Client: The target is ATP synthase subunit delta from Alphaproteobacteria: MVQNSQQINRSVVRYSNALYGISVEKDIQKRIYEESKELLSIFSKNNNFNTIFKSQLLNKKKQISVVSNLFSEKKEKKIQVSKDLLGLIMLLAKNSRLNILEGVLKRYLELHVSDNKEIEVKVSSVVKINDSLENNLKKILSNNGKLKVKIINLIDKDLLGGLIIQIGSNLIDTSIRTKLNTVKNAMKGAN

The starting minibinder is: SLRELYDGMSKKQKRRMFRSLFAFNVEKFSNGVDESELTDEELEAFELFDEVVDDDYDEDEDDD

This is the structural model for those sequences.
């Protein structure tokens, strides 16, 4: 049966959430993340794979045959994937849903990035910030350890003084904005 | 029936059941188990998984 866009989106969400859930239970989130990135790279570089996996015209028998010929847990001139990811790919084939594999993997990557709750903070300063200031910034911005903060210090000799702090996403809430203002006020007159 | 049990579950129970069905199917098929090797109960669980994946479901984006 041909599925519409809303059914495909629901299927992608449910499969990716479940895959992420078992990856957390088995403590294999990073392994599945790296394998998903590799598979998506292969799909983008090879139009035959993209065409095969996006087609809704392959019957169940052909989908199972494709998966069996392309993937293996072992290095046997096939695409090597872990047992868990191989199980997912075969499950999709057995349910005639191989066409959603790319979407499931893409959403898994999004879930992995989001669940790590890492924010990138660019700090522009006239001179390199010392480790004490960097650690204080990480502590203030981490929201009691709930966020992993990556500081990127950029040197801008044209600054008149102080710091320019940039957060690379729209995930700023009011408590983070308040903490940033506190840091900015403490940095006044550093020059 | 298994479907009737599923339909009577809360959203939280349905989410847990779906993940359990997913994990079960992934494990079976990663080991090379063919559908013809499944018991009748296991085949029913496999078929239920595929039936309910398209149900109206809203676990995305929200915390549980």
């Amino acid at each position: 049966m041909v599925q519409n866009s809303q059914q495909i989106n629901r299927s992608v969400v449910r499969y990716s959430n479940a895959l992420y859930g078992i990856s957390v239970e088995k403590d294999i989130q990073k392994r599945i993340y790296e394998e998903s990135k590799e598979l998506l790279s292969i799909f983008s570089k090879n139009n035959n794979f993209n065409t095969i996996f996006k087609s809704q015209l392959l019957n169940k028998k052909k989908q199972i045959s494709v998966v069996s010929n392309l993937f293996s847990e072992k290095k046997e001139k096939k695409i090597q994937v872990s047992k868990d990811l191989l199980g997912l790919i075969m499950l999709l084939a057995k349910n005639s849903r191989l066409n959603i594999l790319e979407g499931v993997l893409k959403r898994y990557l999004e879930l992995h990035v989001s669940d790590n709750k890492e924010i990138e903070v660019k700090v522009s300063s006239v001179v390199k910030i010392n480790d004490s200031l960097e650690n204080n910034l990480k502590k203030i911005l981490s929201n009691n350890g709930k966020l992993k903060v990556k500081i990127i210090n950029l040197i801008d000799k044209d600054l008149l003084g102080g710091l320019i702090i940039q957060i690379g996403s729209n995930l700023i809430d009011t408590s983070i904005r308040t903490k940033l203002n506190t840091v900015k006020n403490a940095m006044k007159g550093a020059n | 029936s298994l479907r009737e049990l599923y339909d009577g579950m809360s959203k939280k129970q349905k989410r847990r059941m779906f993940r359990s069905l997913f994990a079960f199917n992934v494990e079976k098929f990663s080991n090379g188990v063919d559908e013809s090797e499944l018991t009748d109960e296991e085949l029913e669980a496999f078929e239920l998984f595929d039936e309910v994946v398209d149900d109206d479901y809203d676990e995305d984006e929200d915390d549980d």

Consultant: The structures and effects we discuss are a structural model's predictions, plausible but untested by experiment.

Client: What happens with F to D at position 18 and F to D at position 46 in the binder?

Consultant: This mutant is predicted to bind far more weakly, with no reliable pose. In the starting design, our baseline, F18 in helix 2 rests against the target's R14 and A18, and F46 in helix 3 against its L91, K94 and N95. Short, charged aspartates probably replace that nonpolar packing poorly.

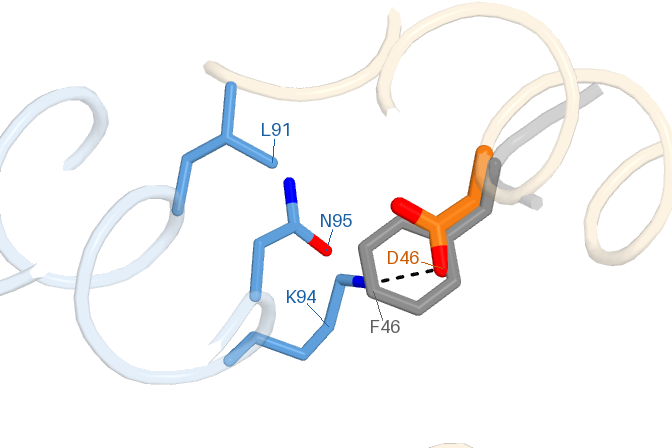
F to D at position 46 near the target's L91, K94 and N95, with the old side chain gray, the new one orange and target residues blue. Dashes in these pictures mark polar contacts in a single prediction; some don't hold up in repeat predictions, and the text doesn't count them.

Client: And F to L at position 18, F to D at position 22 and D to L at position 50?

Consultant: The modelled interaction gets much weaker, and the placement is uncertain. F22 in helix 2 occupies a largely hydrophobic patch including the target's Y15, I22, L88 and L91, where burying a charge could be costly. Leucine also cannot keep the salt bridge from D50, in helix 3, to the target's R97.

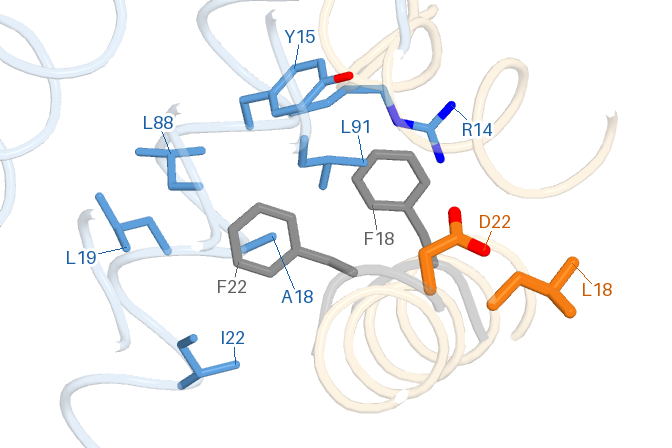
F to D at position 22 and F to L at position 18, laid onto the baseline pose near the target's R14, Y15 and L91.

Client: What about E to A at position 35 and D to Q at position 54?

Consultant: The pair is expected to reduce affinity. Both sit in loops. E35 loses its salt bridge to the target's K60, and Q54 only grazes the target's R97, where D54 had a salt bridge, along with hydrogen bonds to R10 and S11. Their individual costs cannot be separated.

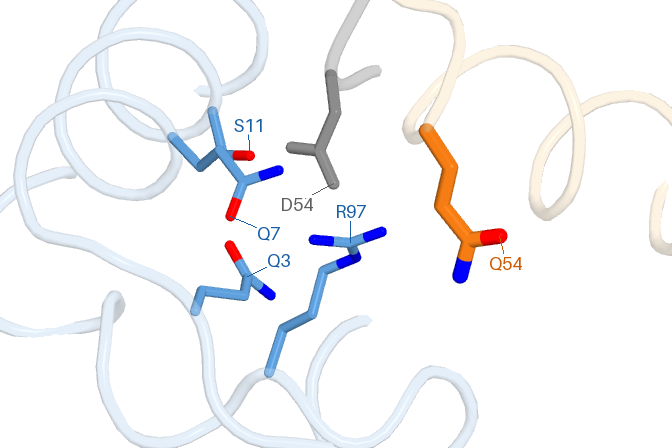
D to Q at position 54, with the target's Q3, Q7, S11 and R97.

Client: Take R to K at position 19, E to L at position 35 and D to E at position 50.

Consultant: That is computed to be highly unfavorable, leaving no dependable pose. In the baseline, R19 in helix 2, E35 and D50 pair with the target's E25, K60 and R97, respectively. Leucine removes a charge, while the other mutations preserve charge but alter reach, which may disturb the pairing.

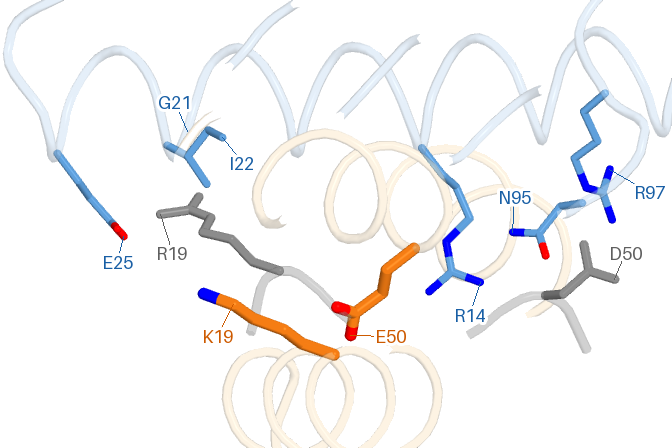
R to K at position 19 and D to E at position 50, overlaid on the baseline pose near the target's E25 and R97.

Client: How do N to F at position 25, F to Y at position 29 and F to K at position 46 fare?

Consultant: Predicted affinity is about unchanged, so the baseline stays. In helix 2, Y29 preserves packing against the target's M90, L91 and K94, while F25 only brushes L91. K46 trades packing for a hydrogen bond to the target's N95. Other new hydrogen bonds may offset the salt bridges lost by the binder's D34 and D50.

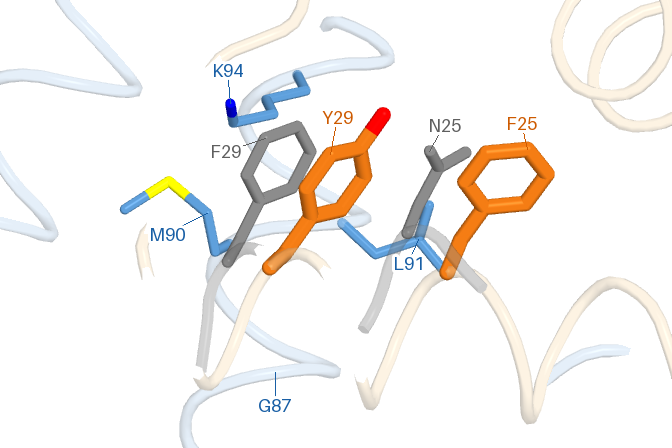
F to Y at position 29 and N to F at position 25, beside the target's M90, L91 and K94.

Client: And F to R at position 22, F to L at position 29 and V to I at position 53?

Consultant: This is expected to be a much weaker binder, without a trustworthy pose. Arginine brings charge to the hydrophobic patch, a plausible cause. Position 29 also loses its ring, and isoleucine adds bulk where V53, in helix 3, meets the target's S11, R14 and Y15.

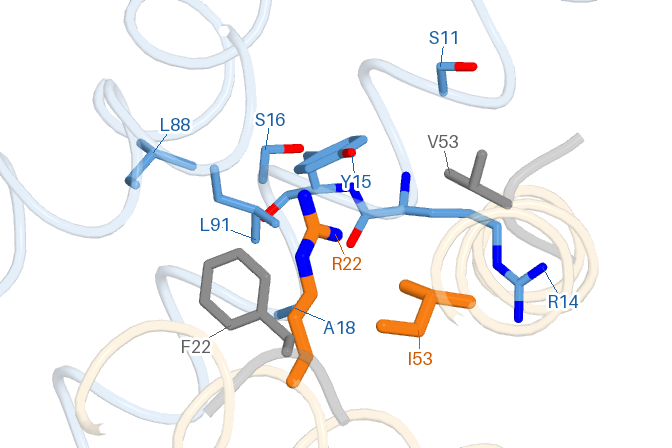
F to R at position 22 and V to I at position 53, placed on the baseline pose near the target's R14, Y15 and L88.

Client: What follows from S to D at position 30, E to D at position 35 and D to V at position 60?

Consultant: Affinity is expected to fall sharply, and no pose is convincing. S30 in helix 2 lay against the target's K83, E35 paired with its K60, and the loop residue D60 hardly reached it. Those contacts do not explain so large a loss.

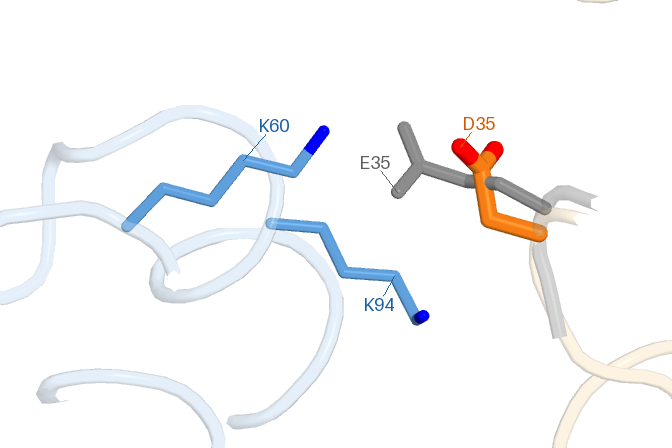
E to D at position 35, superimposed on the baseline pose beside the target's K60 and K94.

Client: Consider R to M at position 19, F to L at position 22 and A to Q at position 23.

Consultant: The mutant is predicted to bind much more weakly, with its position unresolved. Methionine cannot keep the salt bridge to the target's E25, leucine reshapes the hydrophobic contact, and glutamine might crowd the target's I22, which A23 in helix 2 just skims.

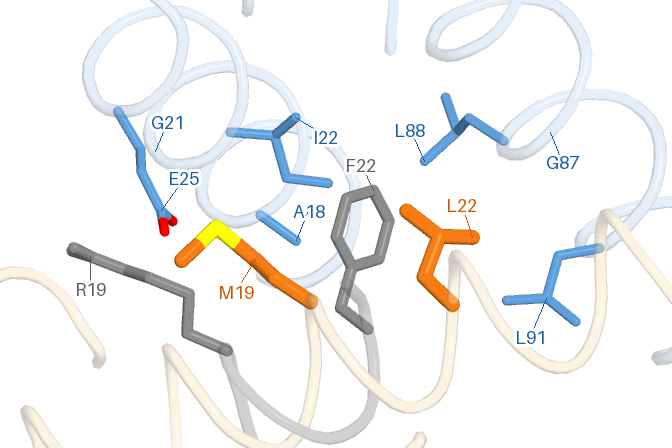
F to L at position 22 and R to M at position 19, near the target's I22, E25 and L88.

Client: What of F to H at position 46, D to L at position 54 and D to S at position 60?

Consultant: The modelled interaction gets weaker. H46 swaps packing for a hydrogen bond to the target's N95, and S60 makes no lasting contact. L54 gives up the polar bonds to the target's R10, S11 and R97. A similar swap at position 46 was tolerated earlier, so position 54 is a reasonable suspect.

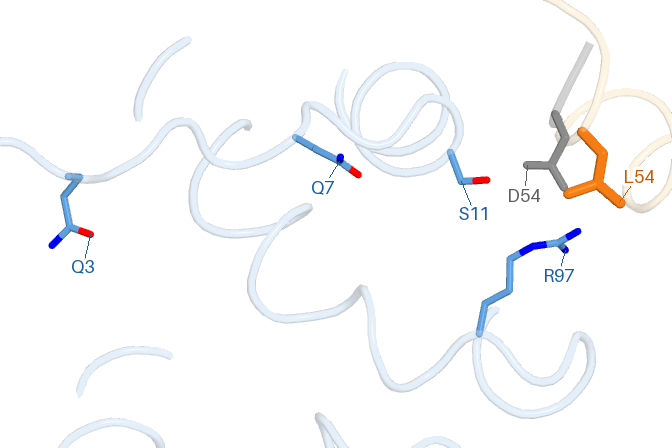
D to L at position 54, with the target's Q7, S11 and R97.

Client: And N to Y at position 25, S to M at position 30 and E to D at position 35?

Consultant: These are computed to be roughly neutral, and the baseline stands. Y25 scarcely meets the target's L91, M30 lies against its K83 and D84, and D35 pairs with both its K60 and K94. The binder's N31 and D34 lose their polar bonds, perhaps cancelling the gains.

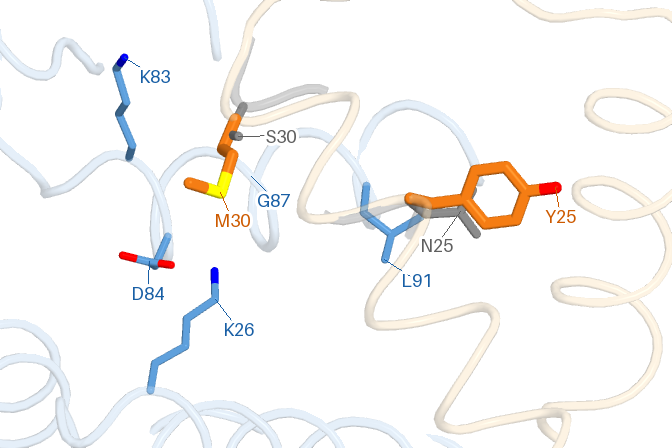
S to M at position 30 and N to Y at position 25, near the target's K83, D84 and L91.

Client: How about F to R at position 18, F to M at position 49 and D to G at position 54?

Consultant: They are expected to reduce affinity greatly, with no settled pose. R18 could repel the target's R14, and methionine removes the helix 3 ring resting on the target's Y15 and L91. Glycine leaves no side chain for polar bonds. Any of these may contribute.

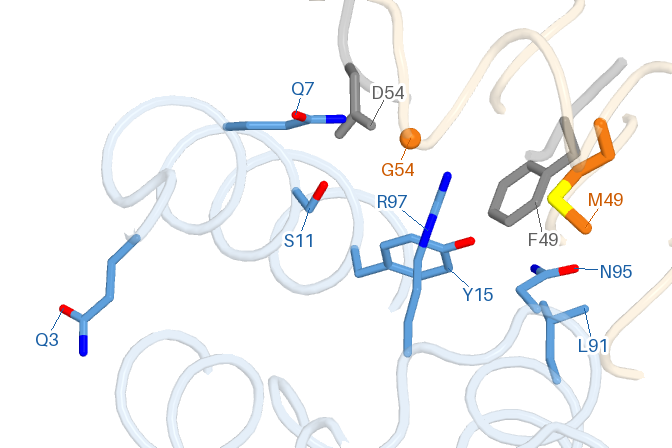
D to G at position 54 and F to M at position 49, with the target's S11, Y15, L91 and R97.

Client: What about F to Q at position 18, V to S at position 26 and S to Q at position 30?

Consultant: A far weaker binder is expected, with no credible placement. V26 in helix 2 fits against the target's D84 and G87. Making both it and F18 polar probably weakens that helix's nonpolar face, though Q30 may also matter.

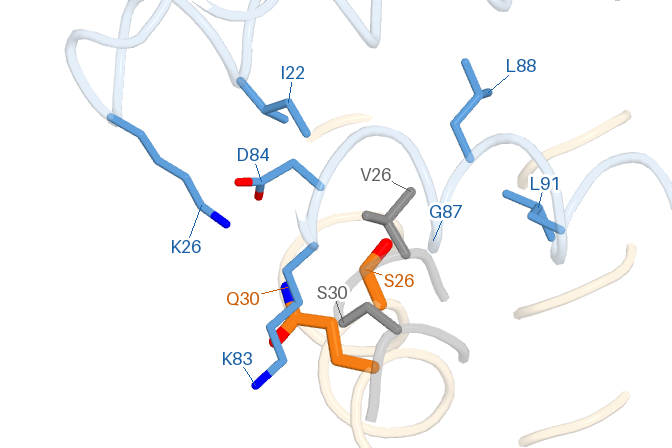
S to Q at position 30 and V to S at position 26, laid onto the baseline pose near the target's K83, D84 and G87.

Client: And S to G at position 30, S to D at position 36 and D to E at position 55?

Consultant: This mutant is predicted to bind more tightly and becomes the baseline. G30 lightly touches the target's K83, L86 and G87. In the loops, D36 makes no steady contact, and E55 still just skims the target's R10 and R14. The binder's F18 loses contact with the target's A18. These contacts leave the gain unexplained.

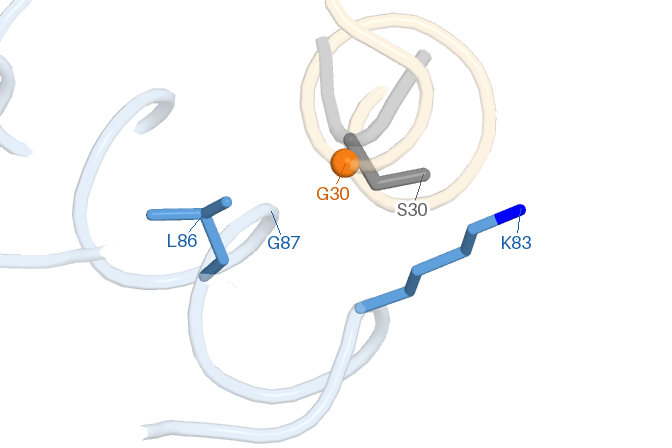
S to G at position 30, beside the target's K83, L86 and G87.

Client: What do N to L at position 25 and E to Y at position 47 do?

Consultant: They are expected to enhance affinity, and both join the baseline. L25 lies against the target's L91 as asparagine did, but is plausibly a better hydrophobic match. Position 47 in helix 3 has no steady target contact either way, although an indirect effect is possible.

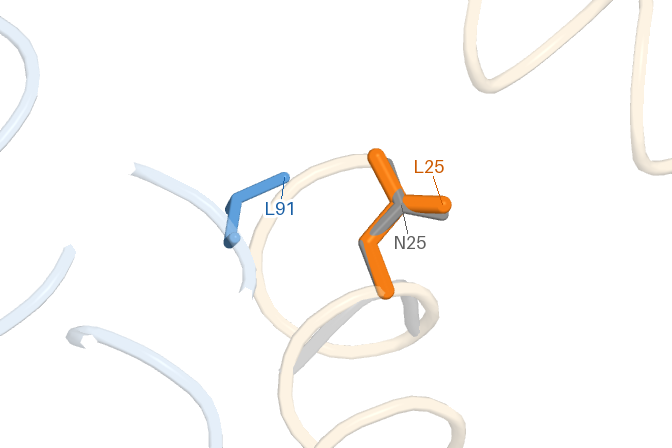
N to L at position 25, next to the target's L91.

Client: And F to V at position 18, F to A at position 22 and D to Q at position 54?

Consultant: The modelled interaction gets stronger, so all three are kept. V18 leaves the target's R14, and A22 only grazes the hydrophobic patch. However, the binder's A23 and V26 now meet the target's I22, and V26 reaches L88, suggesting that smaller side chains let helix 2 settle differently. Q54 loses the salt bridge to the target's R97 but hydrogen bonds to Q3. That mutation also appeared in a mutant predicted to be weaker, so context seems to matter.

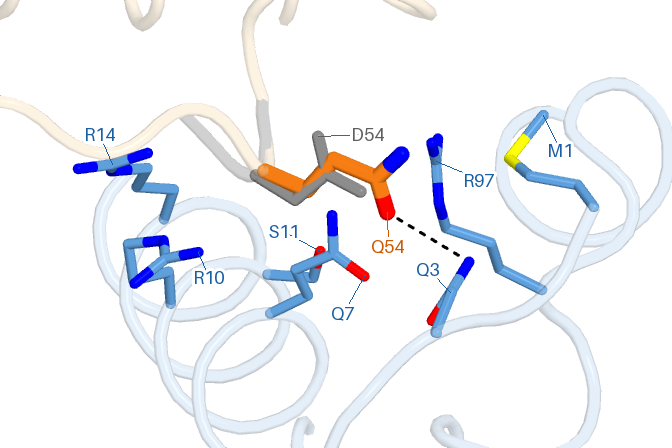
D to Q at position 54, with the target's Q3, Q7, R10 and R97.

Client: Which design is best overall?

Consultant: That last mutant, predicted to bind far more tightly than the start, with a confidently modelled interface: SLRELYDGMSKKQKRRMVRSLAAFLVEKFGNGVDEDELTDEELEAFYLFDEVVQEDYDEDEDDD

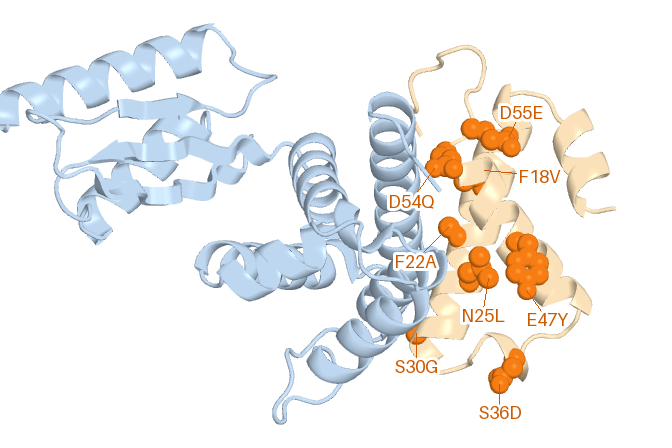
The final complex, with the target pale blue, the binder pale orange and side chains that differ from the start as orange spheres.

Client: So what does this target want from a binder?

Consultant: The predictions favor a nonpolar core with polar edges. The binder's A23 and V26 cover the target's I22, while L25 and the aromatic F29, F46 and F49 surround its L91. The binder's V53 and Y57 rest against the target's R14. Acidic binder residues at 34, 35, 50 and 62 meet the target's K94, K60, R97 and R14, and a polar residue at 54 reaches its first helix.

Small nonpolar side chains can serve at binder positions 18 and 22. The predictions disfavor charge there, a polar residue at 26, and removing the acid at 35 or 50. Since mutations always came in groups, each preference is an inference.